Worked Problems on a Nanobody Interface: Engaging a Pseudomonas YbjN Domain

The target is a YbjN domain-containing protein from Pseudomonas, possibly one domain of a longer chain, with this sequence: MSIKKKKFRSLLASLNYDIDEVEDGVIYFKSENFIYRLIFEGGNNGFVGFGFSVAIDEVDNNVGQQEVERYINSTYKIMKCFYDDAGLVLSCEGFAINDEEFIRLAKFSVASMSYAYAELCEKFPSAV
The starting binder is a nanobody of 124 residues, numbered sequentially along the chain shown: QVQLVESGGGLVQAGGSLTLSCVASGRTSSVAVMGWFRQAPGKEREFVAAILWSAGITNYADSVKGRFTISRDDAKNTVYLQMNSLKPEETAVYYCAAIRVWRLPTSDVGINYWGQGTQVTVSS

Folding the sequences together gives this model.
């Protein structure tokens, strides 16, 4: 396990997230029974991404899916929303060059993606 | 739509083992998490185990930790529940469940797809 992976694991654990690790460069963790992913690069730029996904049976860029993308991308800070081949992706990305910045970004990302998902279920139920 | 078909249920002696299977078919690309629930006579349906398909992350009910194992076979679109050291109180109908969201359930709320169930009977 790399030094960076060990550090991120420890920081996520300090937030009481349940850690599960499956792949290099990716840490999966649980908060309130939702599964999130932390993606980090091997470089020293401090860039990290937090992700959340919903599997969608058919991704065809219909009006509902376009409305979801536009709504999230124009309404939320630091978050992007897109559909890939497997479904809906929410992603919060940023720089975190020390532990305090990482913790702040992690907490913001998890809260924002959780809130966004709940909002999408209410406002765009056919697209999520 | 996704169809879930369970198999492998039956009668087993207390302390014995049994493996349940659940095959997913249809639009399986819309499945993120698969899992198992059970319902004993006169009781509410309760969570047993779940697995995130893409990464193999699992969760178990406290009552089955260390005795039950959930696993997957990507090629067959199949999830398995290996049940060891079975107790009579684990007699129930076991249901396969699937969810589109990256969420490991703790209750039967928010489940997108259900199987028809398979009976497991653990005799004393």
């Amino acid at each position: 396990m790399s030094i960076k992976k060990k550090k991120f694991r420890s920081l996520l654990a300090s937030l009481n997230y349940d850690i599960d690790e499956v792949e290099d460069g990716v840490i999966y963790f649980k908060s309130e029974n939702f599964i999130y992913r932390l993606i980090f690069e091997g470089g020293n730029n401090g860039f990290v991404g937090f992700g959340f996904s919903v599997a969608i049976d058919e991704v065809d860029n219909n009006v509902g899916q376009q409305e979801v993308e536009r709504y999230i991308n124009s309404t939320y800070k630091i978050m992007k929303c897109f559909y890939d081949d497997a479904g809906l992706v929410l992603s919060c990305e940023g720089f975190a060059i020390n532990d305090e910045e990482f913790i702040r970004l992690a907490k913001f990302s998890v809260a924002s993606m959780s809130y966004a998902y709940a909002e999408l279920c209410e406002k765009f139920p056919s697209a999520v | 739509q996704v169809q879930l078909v369970e198999s492998g249920g039956g009668l087993v002696q207390a302390g014995g083992s049994l493996t349940l299977s659940c095959v997913a078919s249809g639009r399986t690309s819309s499945v993120a998490v698969m899992g198992w629930f059970r319902q004993a006579p006169g009781k509410e349906r309760e969570f047993v185990a779940a697995i995130l398909w893409s990464a193999g992350i699992t969760n178990y009910a406290d009552s089955v930790k260390g005795r039950f194992t959930i696993s997957r076979d990507d090629a067959k679109n199949t999830v398995y529940l290996q049940m060891n050291s079975l107790k009579p109180e684990e007699t129930a109908v076991y249901y396969c469940a699937a969810i589109r969201v990256w969420r490991l359930p703790t209750s039967d709320v928010g489940i997108n797809y259900w199987g028809q169930g398979t009976q497991v009977t653990v005799s004393s």

The structures and the outcomes below alike are computed from models; none has been confirmed by experiment.

The site on the target is mostly strand surface. Tyr28, Lys30, Phe34, Ile35, Arg37 and the stretch Phe52 to Ala55 form its body, with Asp20 and Val22 at one side. Asp57 and the chain end at Val128 add loop contacts, and Tyr117 comes from a helix. The site is therefore largely greasy, with charged groups around it. In the starting model, CDR3 of the binder does most of the work. Its Trp102 packs on Tyr28, Ile35, Arg37 and Ser53, and its Val101 on Phe34, Phe52, Val54 and Tyr117. Backbone hydrogen bonds from binder residues 100, 102 and 104 tie the loop to the target's strands. CDR2 adds Leu52, Ala55 and Ile57, while CDR1 sets Arg27 and Ser30 against Asp57. Each problem below compares a variant with the running best, which is at first the starting design.

1. Problem: Would you expect A55Y together with L104A to help this binder engage the target? Ala55, in CDR2, packs on the target's Tyr28. Leu104, in CDR3, packs on Ile35 and shares a backbone hydrogen bond with Asn33.
Solution: No, the pair is predicted to hinder engagement, and the running best stands. The model does not settle on a reliable placement for either new residue. Alanine offers less greasy surface to Ile35, a likely part of the loss, but the two replacements cannot be separated.

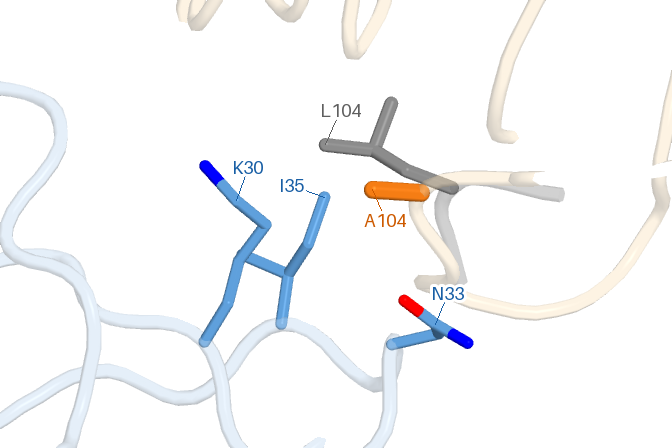
Close-up of L104A near target residues Lys30, Asn33 and Ile35, with the old side chain in gray, the new one in orange and the target in blue. Only one of the repeated predictions is pictured each time, with dashes for its possible hydrogen bonds; the text goes by what most predictions agree on, which may be fewer bonds.

2. Problem: Would L104K make the binder better? The residue is again Leu104, resting on Ile35 and bonded through its backbone to Asn33.
Solution: Probably not; the variant is predicted to be worse, and leucine stays. This time the replacement stands alone, so the loss belongs to it. The lysine has no dependable modelled position. A likely reason is charge: the target's own Lys30 is close by, and a second positive group suits neither it nor the greasy Ile35.

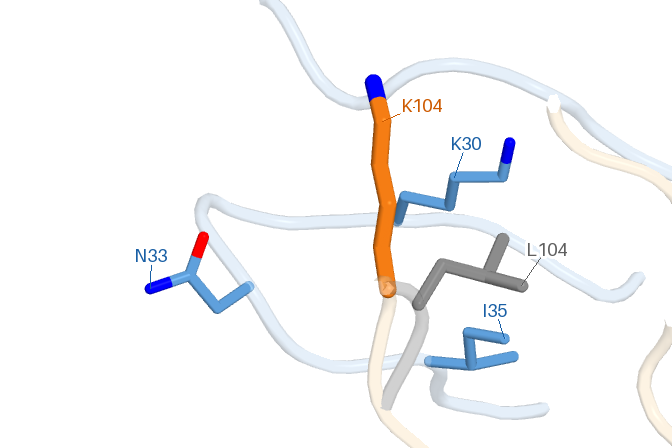
Close-up of L104K with target residues Lys30, Asn33 and Ile35.

3. Problem: Briefly: A55F plus R103I, and binding? Ala55 packs on Tyr28, and Arg103, in CDR3, packs on Phe34.
Solution: Predicted to impair it; neither replacement is kept. Neither new side chain is placed with confidence, so the contacts do not explain the result. Phenylalanine is much bulkier than alanine and may fit poorly beside Tyr28, but the change at 103 could equally be responsible.

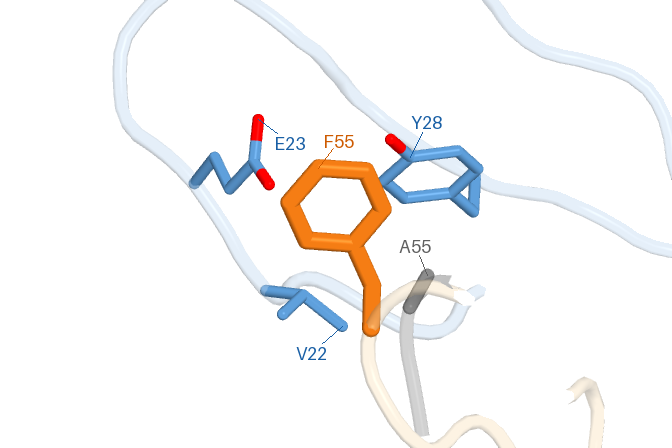
Close-up of A55F, laid onto the earlier design's pose, with target residues Val22, Glu23 and Tyr28.

4. Problem: Is it true, as my colleague thinks, that the variant with S29T and L104F binds the target more poorly than the running best? Ser29, in CDR1, makes only slight contact around Ala55 to Asp57 and Ala86. Leu104 has the Ile35 and Asn33 contacts already described. I would value your opinion.
Solution: No, it is predicted to bind far more strongly, and both replacements carry forward. Phe104 keeps the backbone bond to Asn33 and the packing on Ile35, and adds packing on Lys30. Thr29 still has only marginal contact. Elsewhere, the binder's Trp102 gains Phe52 and its Thr106 gains Asn33. The broad aromatic ring probably covers more of this surface than leucine did, though threonine's share is unknown.

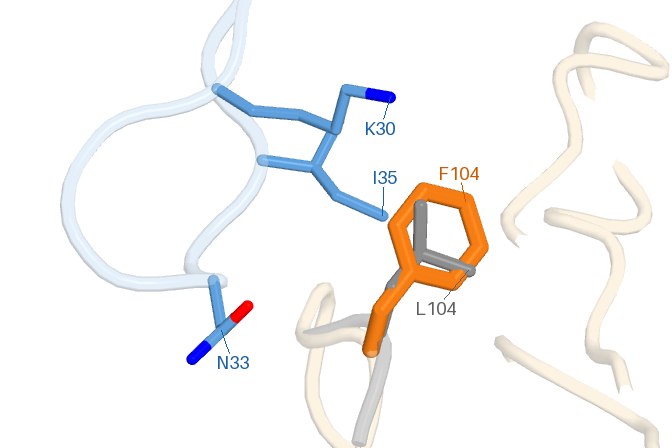
Close-up of L104F with target residues Lys30, Asn33 and Ile35.

5. Problem: In what direction, if any, would W53V with Y113F move binding to the target? Trp53, in CDR2, and Tyr113, in CDR3, both lack a steady contact with the target.
Solution: Upward, by prediction, and plainly so; both replacements are kept. Val53 and Phe113 do not touch the target steadily either. The changes appear elsewhere: the binder's Thr29 now hydrogen-bonds to Asp57, and the side chain of Ser30 to that residue's backbone, while Val101 loses Phe34 and Thr106 loses Asn33. How the replacements would cause this is not clear from the contacts.

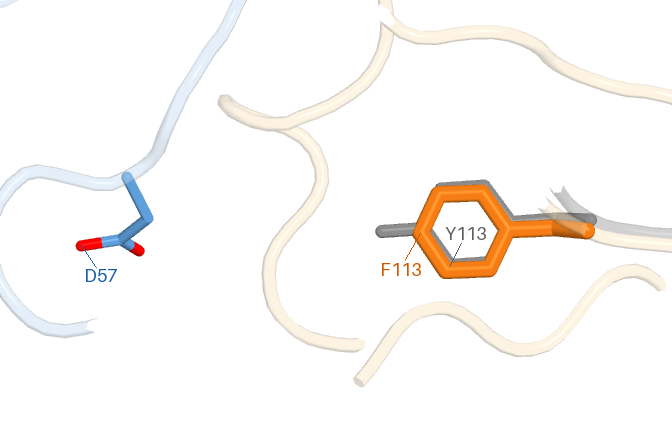
Close-up of Y113F with target residue Asp57.

6. Problem: Assuming the variant with L52W and T106I were built, would it beat the running best at binding the target? Leu52, in CDR2, packs on Tyr28 and Ile35, and Thr106, in CDR3, only grazes Asn33.
Solution: Probably not; it is predicted to fall far short, so Leu52 and Thr106 remain. The model gives no trustworthy position for either new side chain. Tryptophan is much larger than leucine and may be too big for the space over Tyr28 and Ile35, but isoleucine at 106 was never tested apart from it.

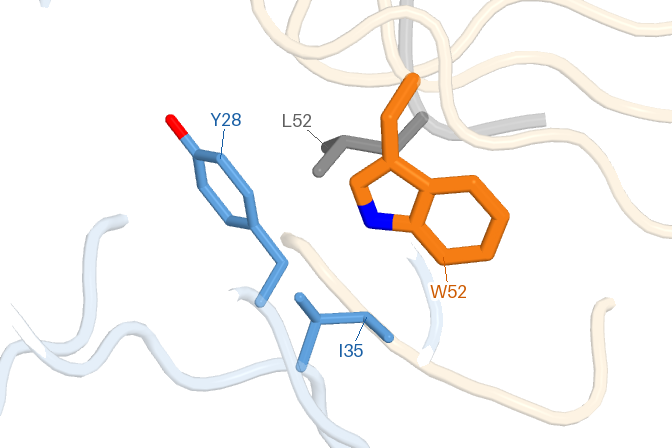
Close-up of L52W with target residues Tyr28 and Ile35.

7. Problem: Would you expect A55V to help this binder engage the target? Ala55 still packs on Tyr28 alone.
Solution: Yes, it is predicted to help, and Val55 joins the running best. Valine keeps Tyr28 and reaches Val22 as well. The binder's Val101 regains Phe34, while Leu52 gives up Tyr28 and Thr58 loses a hydrogen bond from its backbone to Lys30. A modest increase in greasy surface seems to suit this spot, and here the replacement stands alone.

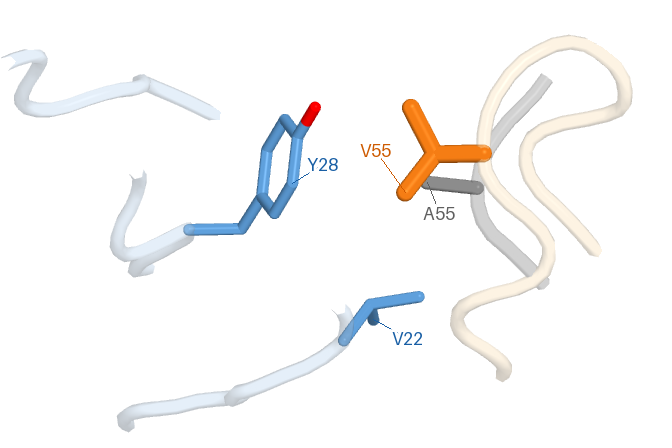
Close-up of A55V with target residues Val22 and Tyr28.

8. Problem: Would S30Y make the binder better? Ser30, in CDR1, uses its side chain to hydrogen-bond to the backbone of Asp57.
Solution: Probably not; it is predicted to be far worse, and serine stays. Tyr30 packs on Ile56 and Asp57 but no longer makes that hydrogen bond. Arg100 of the binder gains a bond to the backbone of Val128, which evidently does not compensate. The small polar side chain appears to be worth more here than added ring surface.

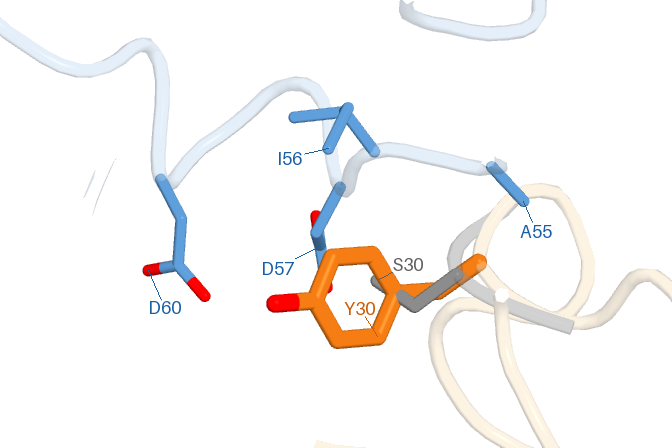
Close-up of S30Y with target residues Ala55, Ile56, Asp57 and Asp60.

9. Problem: Briefly: S30M plus I57Y, and binding? Ser30 holds the backbone of Asp57, and Ile57, in CDR2, packs on Asp20.
Solution: Predicted to impair it severely; both original residues remain. Yet Tyr57 gains much: packing on Asp20, Tyr28, Phe29 and Ile35, and a hydrogen bond to the backbone of Asp18. The binder's Asn59 and Arg100 pick up bonds too. Met30, however, only packs on Asp57. Losing serine's hydrogen bond may matter, but the pair cannot be untangled, and a longer list of contacts is evidently no guarantee.

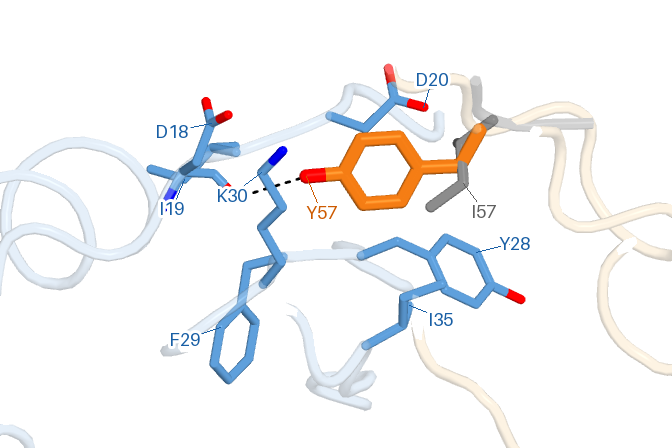
Close-up of I57Y with target residues Asp18, Ile19, Asp20, Tyr28, Phe29, Lys30 and Ile35.

10. Problem: Is it true, as my colleague thinks, that the F104L variant binds the target more poorly than the running best? Phe104 packs on Lys30 and Ile35 and shares a backbone hydrogen bond with Asn33. I would value your opinion.
Solution: Yes, your colleague is right as far as the prediction goes, and by a wide margin; phenylalanine stays. Leu104 keeps Asn33 and Ile35 but loses Lys30, while the binder's Ile57 gains Ile35. With nothing else changed, this supports the view that the aromatic ring itself is useful at 104.

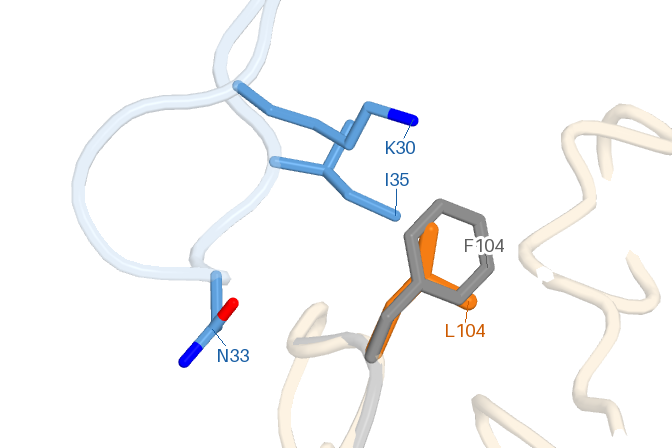
Close-up of F104L with target residues Lys30, Asn33 and Ile35.

11. Problem: In what direction, if any, would R27E with S30D move binding to the target? Arg27, in CDR1, packs on Asp57 and forms a salt bridge with it; Ser30 hydrogen-bonds to the same residue's backbone.
Solution: Sharply downward, by prediction, and neither replacement is adopted. Asp30 keeps the hydrogen bond and packs on Asp57, but both new side chains now place negative charge near that acid. Repulsion in place of attraction is the likely cause, with the share of each unknown.

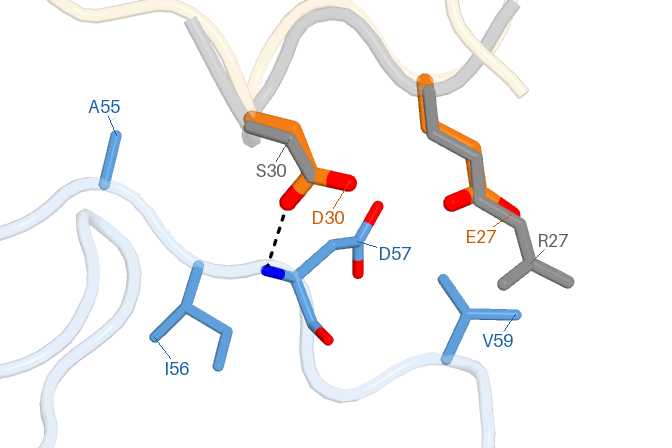
Close-up of S30D and R27E with target residues Ala55, Ile56, Asp57 and Val59.

12. Problem: Assuming the variant with R27K and R100F were built, would it beat the running best at binding the target? Arg27 pairs with Asp57, and Arg100, in CDR3, shares a backbone hydrogen bond with Ala55.
Solution: Probably not; it is predicted to fall far short, and both arginines stay. Lys27 still packs on Asp57, but its salt bridge moves to the target's Glu58. Phe100 keeps the backbone bond and packs on Ala55 and Asp57. A greasy ring beside an acid is a doubtful exchange for a basic side chain, though either replacement could be to blame.

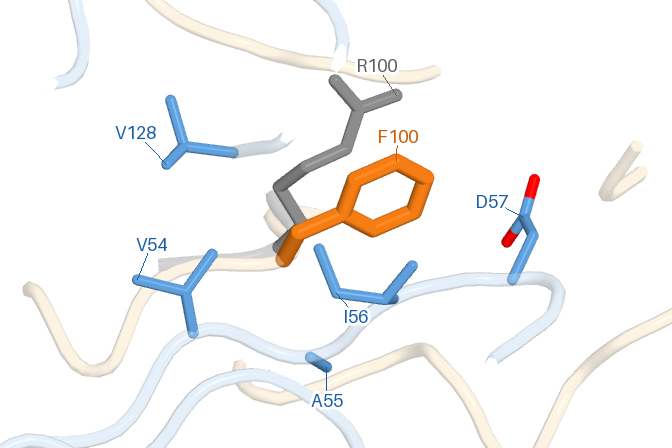
Close-up of R100F with target residues Val54, Ala55, Ile56, Asp57 and Val128.

13. Problem: Would you expect A32Y with V101F to help this binder engage the target? Ala32, in CDR1, has a slight contact with Ala55. Val101, in CDR3, packs on Phe34, Phe52, Val54 and Tyr117.
Solution: No, the pair is predicted to hinder engagement greatly, and the running best is unchanged. Neither new ring has a pose worth trusting. Both are much bulkier than what they replace, so crowding is a reasonable guess, but which one does the harm is unknown.

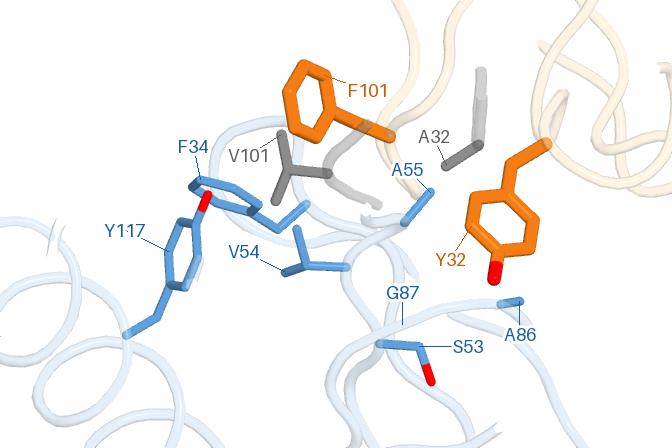
Close-up of V101F and A32Y with target residues Phe34, Ser53, Val54, Ala55, Ala86, Gly87 and Tyr117.

14. Problem: Would F104Y make the binder better? Phe104 packs on Lys30 and Ile35 and bonds through its backbone to Asn33.
Solution: Probably not; it is predicted to be far worse, and phenylalanine stays. Tyr104 keeps every one of those contacts, so they do not explain the drop. The only chemical difference is a hydroxyl group, and its polarity may be unwelcome here.

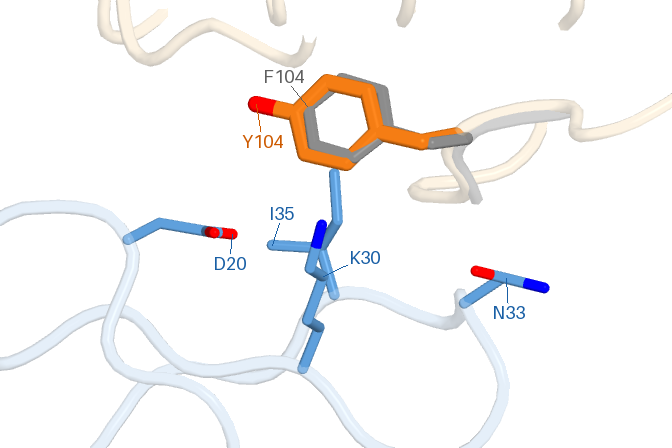
Close-up of F104Y with target residues Asp20, Lys30, Asn33 and Ile35.

15. Problem: Briefly: S30G plus F104L, and binding? Ser30 bonds to the backbone of Asp57, and Phe104 covers Lys30 and Ile35.
Solution: Predicted to impair it; Ser30 and Phe104 are retained. Gly30 has no side chain to make the hydrogen bond and only skims Ala55 to Asp57. Leu104 again loses Lys30 while keeping Ile35 and Asn33. Both losses probably count, in unknown proportion.

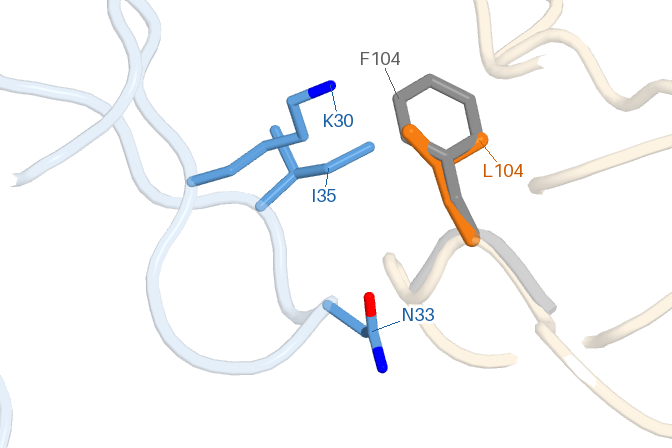
Close-up of F104L with target residues Lys30, Asn33 and Ile35.

16. Problem: Is it true, as my colleague thinks, that the variant with R100K and R103M binds the target more poorly than the running best? Arg100 shares a backbone hydrogen bond with Ala55, and Arg103 packs on Asn33 and Phe34. I would value your opinion.
Solution: No, it is predicted to bind more strongly, and both replacements carry forward. Lys100 keeps the bond to Ala55, and its side chain adds one to the backbone of Val128. Met103 packs on the same two residues as arginine did. An uncharged, greasy side chain may simply suit Phe34 better, but the gain cannot be divided between the two.

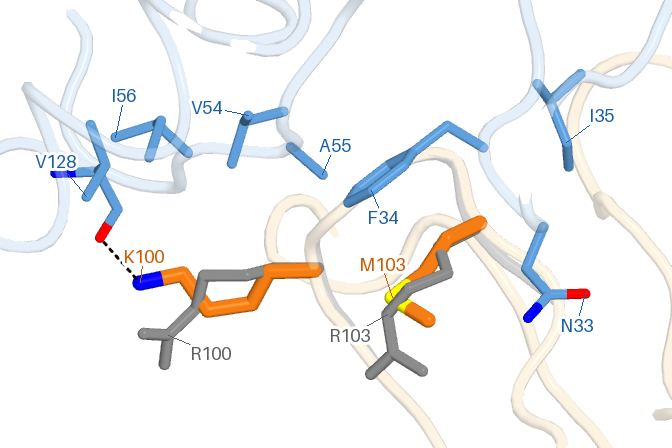
Close-up of R100K and R103M with target residues Asn33, Phe34, Ile35, Val54, Ala55, Ile56 and Val128.

17. Problem: In what direction, if any, would S30H with W102T move binding to the target? Ser30 bonds to the backbone of Asp57. Trp102 packs on Tyr28, Ile35, Arg37 and Ser53, with backbone hydrogen bonds to Ile35 and Ser53.
Solution: Far downward, by prediction, and both replacements are dropped. Neither new residue is placed reliably. Threonine is too small to cover what tryptophan covers, which probably costs much, though histidine at 30 may contribute.

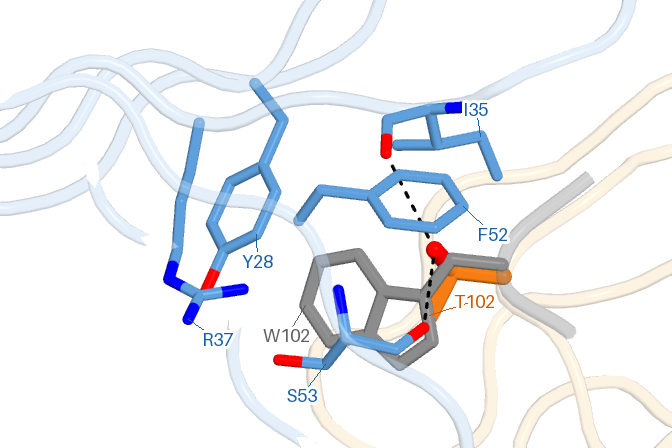
Close-up of W102T with target residues Tyr28, Ile35, Arg37, Phe52 and Ser53.

The overall best is thus the variant from problem 16, predicted to be far better than the start. It carries S29T, W53V, A55V, R100K, R103M, L104F and Y113F: QVQLVESGGGLVQAGGSLTLSCVASGRTTSVAVMGWFRQAPGKEREFVAAILVSVGITNYADSVKGRFTISRDDAKNTVYLQMNSLKPEETAVYYCAAIKVWMFPTSDVGINFWGQGTQVTVSS

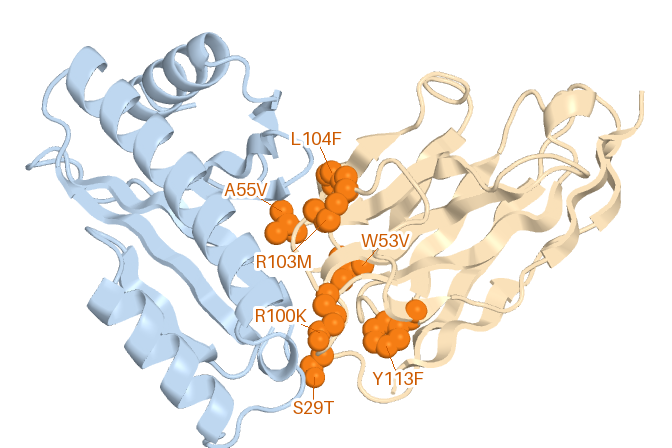
The whole final complex, with the target in pale blue, the binder in pale orange and the side chains that differ from the start as orange spheres.

What does this target want from a binder? The predictions favor a greasy CDR3 held to the target's strands by backbone hydrogen bonds. Position 104 has the clearest evidence: phenylalanine is preferred, while leucine, lysine and tyrosine each do worse when tested alone. Trp102 and Val101 cover the centre of the site and are best left in place, although their replacements were tested only in pairs. At 103 methionine is acceptable beside Phe34, and at 100 lysine can reach the backbone of Val128; their separate value is unproven.

In CDR2, valine at 55 is favored over alanine, while the larger aromatics failed only in company with other changes. Leu52 and Ile57 are sensible to keep, with the same reservation. In CDR1, position 30 wants a small, polar, uncharged side chain. Serine outlasts every alternative, though only tyrosine was tested by itself. Arg27 suits the acidic Asp57, and negative charge there is best avoided. Avoid, too, extra positive charge near Lys30, and do not judge a replacement by its number of contacts alone.